Side-chain replacements in a minibinder for ribosomal protein bS6c

The target is small ribosomal subunit protein bS6c from Eustigmatophyceae.

Target sequence: MKNSLSRYESLLIFSSDYSPKQLRFLGYYYAKTLREWGASKIHVRYRGKRSLSYNIKGAKIGDYIELRFNLLPSNLSLYQSLIKLDNHALRSFTRKKTTNIKFVSL

Starting binder sequence: MTEKEIKEAAKYFIKGLKSKSKKKKTFYYTLAVSKMGKKEWFEIASKYGDILADRIGDWEEISDENFKIIDKIFEDLFEFLEKVAKELEAQ

All structures and binding effects described here are computed, not measured.

What does K23Q do in the binder's second helix? It is predicted to leave binding about the same, so the starting design remains the reference, the best design so far. Gln23 loses the lysine's hydrogen bond to target Asn75, but still rests against target Trp37 and Leu78 and keeps a backbone hydrogen bond to Trp37. The bond to Asn75 therefore seems dispensable.

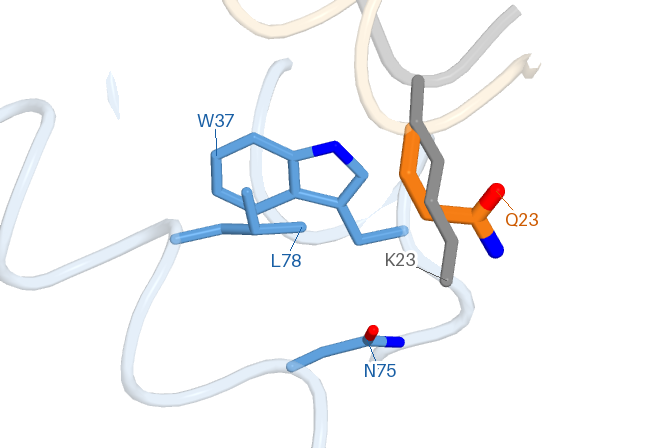
K23Q with the old side chain in gray, the new one in orange, and target Trp37, Asn75 and Leu78 in blue. Only one of the repeated predictions is pictured each time, with dashes for its possible hydrogen bonds; the text counts only contacts that most of the models share.

What about T30K and K35R, further along that helix? This variant is predicted to improve binding and becomes the reference. Lys30 touches target Tyr29, Thr33 and Leu82 as the threonine does, and Arg35 keeps a hydrogen bond to the backbone of target Leu85. Elsewhere, binder Met36 and Trp41 gain hydrogen bonds to target His88 and Tyr18, respectively. The replaced residues' own contacts change too little to explain the gain.

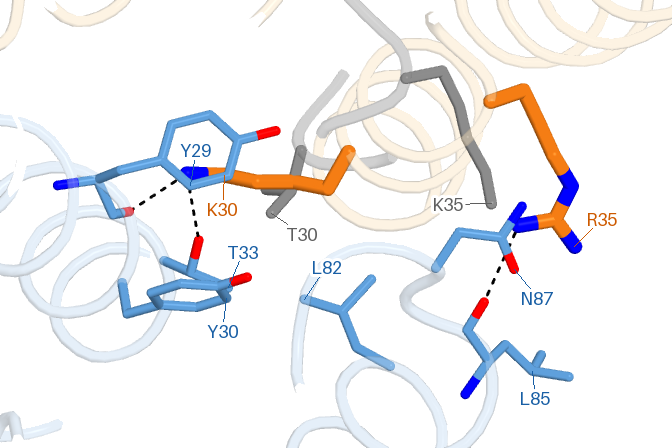
T30K and K35R with target Tyr29, Thr33, Leu82, Leu85 and Asn87.

How does the binder take W41K in the third helix, W59G in the following loop and L88V in the fourth helix? Binding is predicted to improve, and all three carry forward into the reference. Binder Lys41 gives up the tryptophan's packing against target Tyr18, Phe25, Leu26 and Tyr29, retaining a hydrogen bond to His88. Gly59 trades contacts with target Arg24, Tyr28 and Tyr46 for backbone hydrogen bonds to His43 and Val44. Position 88 has no lasting target contact either way. Closer pairing of the loop with the target's strand may help, though no replacement is tested alone.

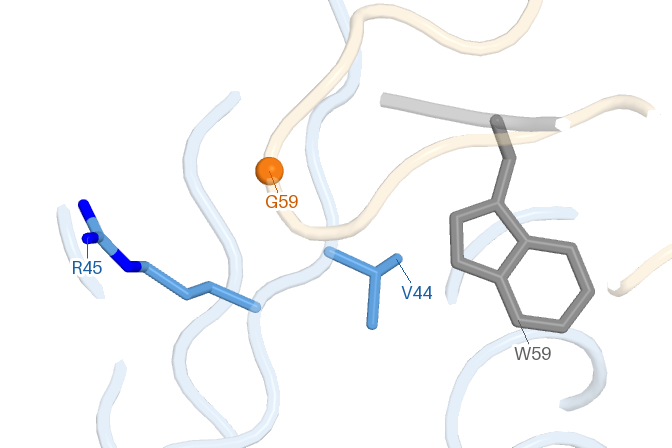
W59G near target Val44 and Arg45, with the old binder laid onto the new pose.

Do K30I and V33L make a difference in the second helix? Predicted binding hardly moves, and the reference stands. Ile30 still touches target Tyr29 and Leu82, but cannot make the lysine's hydrogen bond to Thr33 or salt bridge to Glu36. Leu33 loses the valine's contact with target Tyr29. These interactions appear either minor or offset by new packing of binder Leu31 and Ser34 against target Asp86.

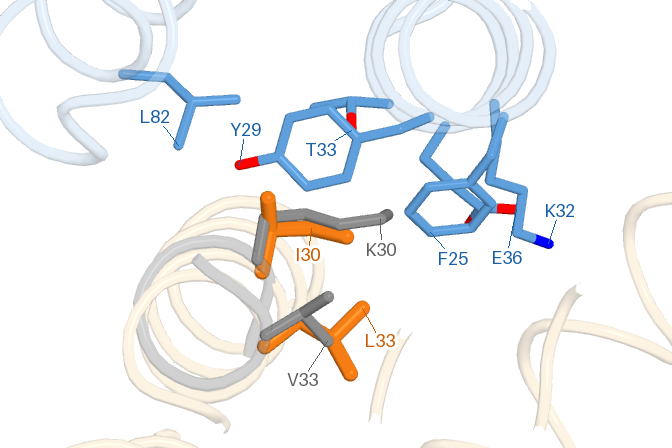
K30I and V33L with target Tyr29, Thr33, Glu36 and Leu82.

What happens with T26R and L31D in the second helix and D71R in the fourth? The variant is predicted to impair binding severely and is dropped. Arg26 loses the threonine's contacts with target Glu36 and Trp37, while Asp31 leaves target Leu82 and Leu85, a greasy patch poorly suited to a carboxylate. Arg71 puts a positive charge where aspartate forms a salt bridge with target Lys32. Binder Lys23 also lets go of target Trp37 and Asn75. Any of the three replacements could contribute.

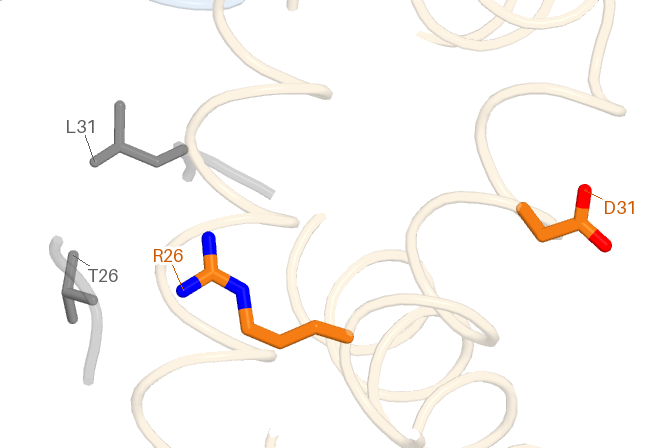
T26R and L31D, with the old binder laid onto the new pose.

How do F42D and D50N in the third helix fare with D58P in the loop? They are predicted to impair binding and are not kept. Asp42 hydrogen-bonds to target Gln22 but lacks the phenylalanine's aromatic contacts with Tyr18 and Phe25. Neutral Asn50 forfeits the salt bridge to target Lys21. Pro58 only grazes target Val44, losing contact with Arg45 and a hydrogen bond to the Tyr46 backbone. The cost may be spread across all three sites.

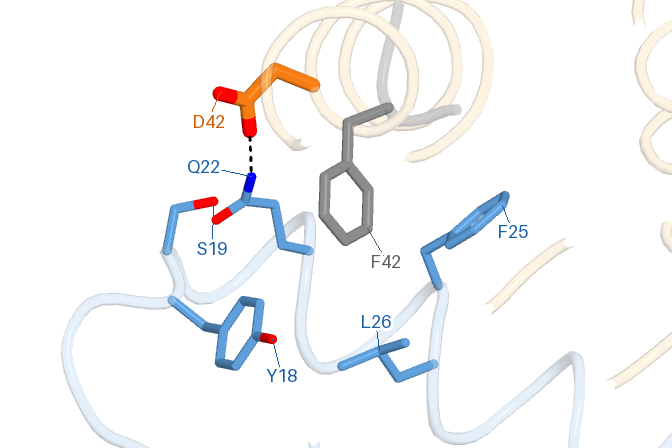
F42D with target Tyr18, Gln22 and Phe25.

What follows from L52A in the third helix with F67D and F74M in the fourth? This combination is also predicted to impair binding, so the reference holds. Ala52 no longer reaches target Tyr28, and Met74 keeps target Tyr29 but loses Phe25 and Lys32. Asp67 exchanges the ring's packing against target Ala31, Arg35 and Ile42 for salt bridges with Lys32 and Arg35. The new charge pairs apparently do not repay the lost hydrophobic contact.

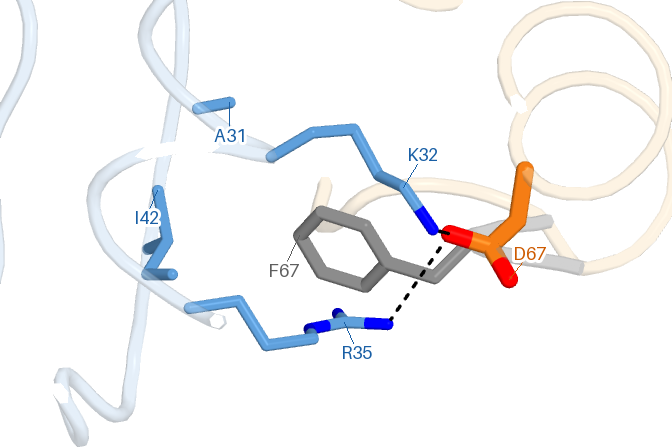
F67D with target Ala31, Lys32, Arg35 and Ile42.

Does it matter if K41E in the third helix joins I62A in the loop? Binding is predicted to stay much the same, and neither is adopted. Glu41 hydrogen-bonds to target His88 despite the reversed charge, and also touches Phe25. Ala62 meets target Tyr28 and preserves the backbone pairing with Ile42, which needs no particular side chain. Keeping both hydrogen bonds may explain the tolerance.

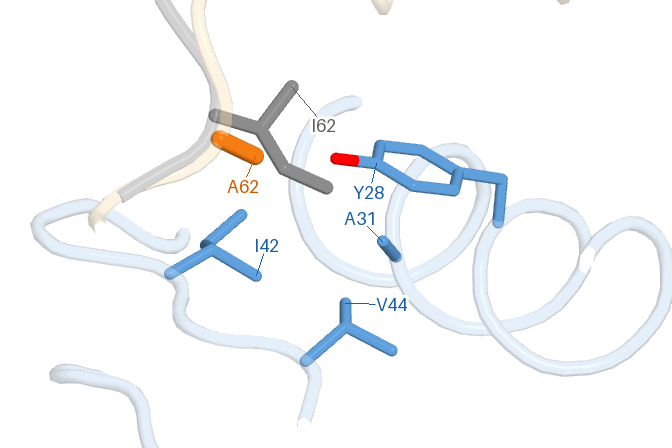
I62A with target Tyr28, Ala31, Ile42 and Val44.

And K41R with L52F, both in the third helix? The pair is predicted to impair binding and is set aside. Arg41 adds packing to the hydrogen bond with target His88, and Phe52 reaches target Phe25 as well as Tyr28. Yet binder Lys30 loses its salt bridge to target Glu36, and binder Ser34 its hydrogen bond to target Asp86. The bulkier residues may shift the fit, but K30I with V33L tolerates those same losses, so the cause is unclear.

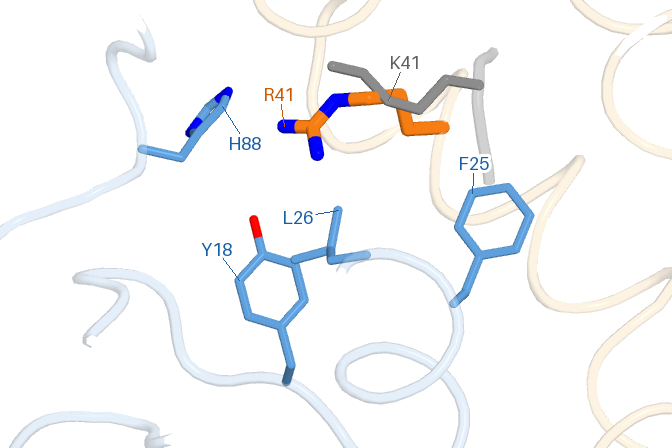
K41R with target Tyr18, Phe25, Leu26 and His88.

What comes of S34N in the second helix and I73Y in the fourth? Predicted binding is essentially unchanged, as is the reference. Asn34 preserves the serine's hydrogen bonds to target Asp86 and the Asn87 backbone. Tyr73 keeps the isoleucine's contact with target Phe25 and adds Tyr28. Both sites seem to accommodate these larger residues without a net benefit.

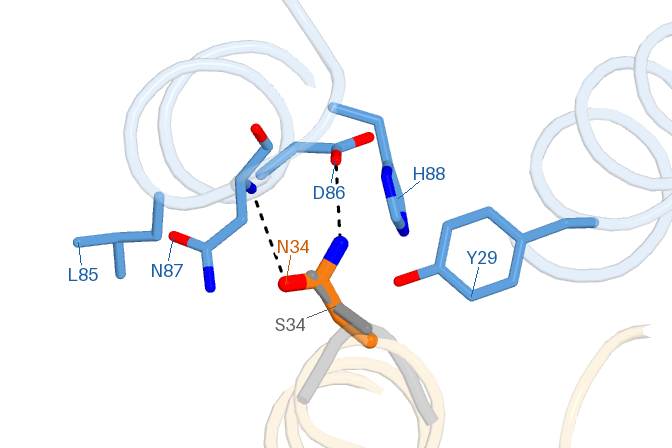
S34N with target Asp86, Asn87 and His88.

How does the design respond to K38P in the third helix and I62L in the loop? These replacements are predicted to impair binding and are left behind. Pro38 loses the lysine's hydrogen bond to the backbone of target Asp17 and its contact with Tyr18. Leu62, like alanine there, touches target Tyr28 and stays paired with Ile42. That makes the proline, which also constrains the backbone, the likelier cause, although this variant cannot separate the two.

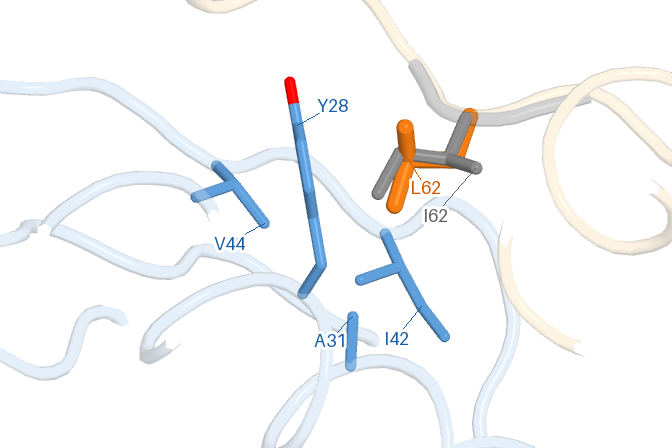
I62L with target Tyr28, Ala31, Ile42 and Val44.

What is the effect of K23F in the second helix with E61T in the loop? The variant is predicted to impair binding, and the reference stays. Phe23 lies against target Trp37, Asn75 and Leu78 without the hydrogen bond to Asn75, a loss that K23Q tolerates. Thr61 still touches target Lys41 and His43, but no longer offers a negative charge near that lysine. Weaker electrostatic attraction or the ring's bulk could matter, and the contacts do not settle which.

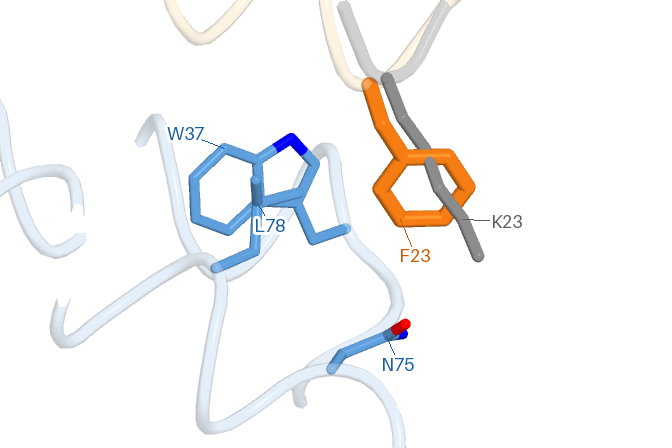
K23F with target Trp37, Asn75 and Leu78.

Where does pairing S34Y in the second helix with E61G in the loop lead? It is predicted to impair binding greatly and is discarded. Tyr34 abandons the serine's hydrogen bonds to target Asp86 and Asn87 and lodges among Tyr29, Tyr30, Thr33 and Leu82. Binder Lys23 loses target Trp37 and binder Thr26 loses its hydrogen bond to target Glu36, suggesting that the ring displaces the helix. Gly61 may add to the damage by giving up packing against target Lys41 and His43.

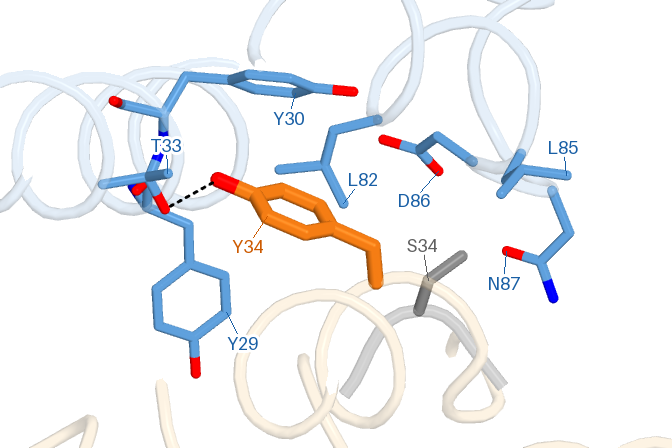
S34Y with target Tyr29, Tyr30, Thr33, Leu82 and Asp86.

Do K30H in the second helix and D64Q in the fourth change anything? Binding is predicted to remain about level, so neither carries forward. His30 retains contact with target Tyr29 and Leu82 and a hydrogen bond to Thr33, but lacks the salt bridge to Glu36. Gln64 turns a salt bridge with target Arg35 into a hydrogen bond. Polar partners seem sufficient here without a full charge.

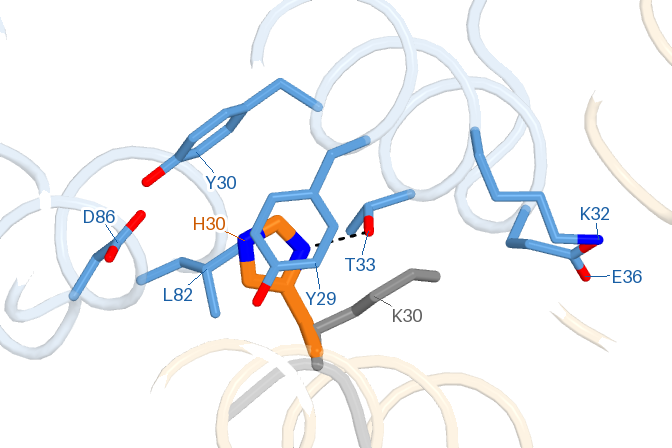
K30H with target Tyr29, Thr33, Glu36 and Leu82.

What does G49T do on its own in the third helix? It is predicted to improve binding, and this variant becomes the reference. Glycine makes no persistent contact, whereas Thr49 nestles against target Lys21, Arg24 and Phe25. Nearby, binder Ser46 gains a hydrogen bond to target Lys21, and binder Asp50 packs against the same lysine. The gain belongs to this single replacement, probably because a side chain fills empty space against the target's helix.

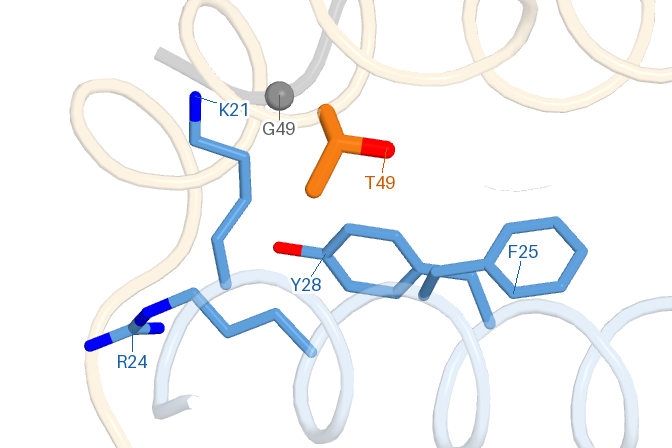
G49T with target Lys21, Arg24, Phe25 and Tyr28.

How do K30M in the second helix, T49I in the third and G59D in the loop compare? Predicted binding is about equal, and the reference is retained. Met30 keeps the packing against target Tyr29, Thr33 and Leu82 without the Glu36 salt bridge. Ile49 covers the threonine's patch plus target Tyr28. Asp59 maintains the backbone hydrogen bonds while adding contact with target Arg45 and a salt bridge to Arg68. Gains and losses may cancel, or each may matter little.

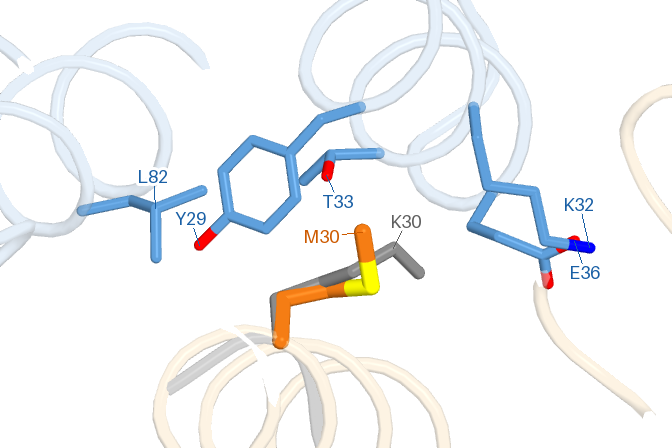
K30M with target Tyr29, Thr33, Glu36 and Leu82.

The best design overall carries T30K, K35R, W41K, G49T, W59G and L88V. Together they are predicted to improve binding greatly over the start, with a confidently modelled interface.

Final binder sequence: MTEKEIKEAAKYFIKGLKSKSKKKKTFYYKLAVSRMGKKEKFEIASKYTDILADRIGDGEEISDENFKIIDKIFEDLFEFLEKVAKEVEAQ

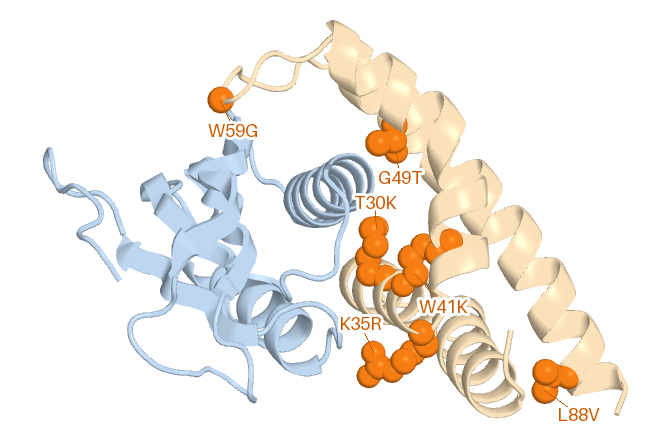
The final complex, with the target pale blue, the binder pale orange and side chains that differ from the start as orange spheres.

For this target, the predictions favor broad hydrophobic coverage of its helices. Binder Phe27 and Leu31 cover the patch around target Leu82 and Leu85. Binder Phe42, Leu52 and Phe74 line the aromatic surface of target Phe25, Tyr28 and Tyr29, and binder Phe67 sits against target Ala31 and Ile42. The clearest single preference is for a side chain at binder position 49, where threonine outranks glycine and isoleucine appears acceptable.

Around that core, the predictions favor a loop whose positions 59 and 62 pair through the backbone with target Val44 and Ile42, a job that small residues can do. They also favor a small polar residue at binder position 34, and keeping binder Thr26, Lys38, Asp50, Asp58, Glu61 and Asp71, with the acids facing target lysines and arginine. Binder positions 30 and 64 appear not to need a charge. The changes to avoid, all judged from combined replacements, are aspartate at hydrophobic positions 31, 42 and 67, aromatic rings at 23, 34 and 52, proline at 38 and 58, and a positive charge opposite target Lys32.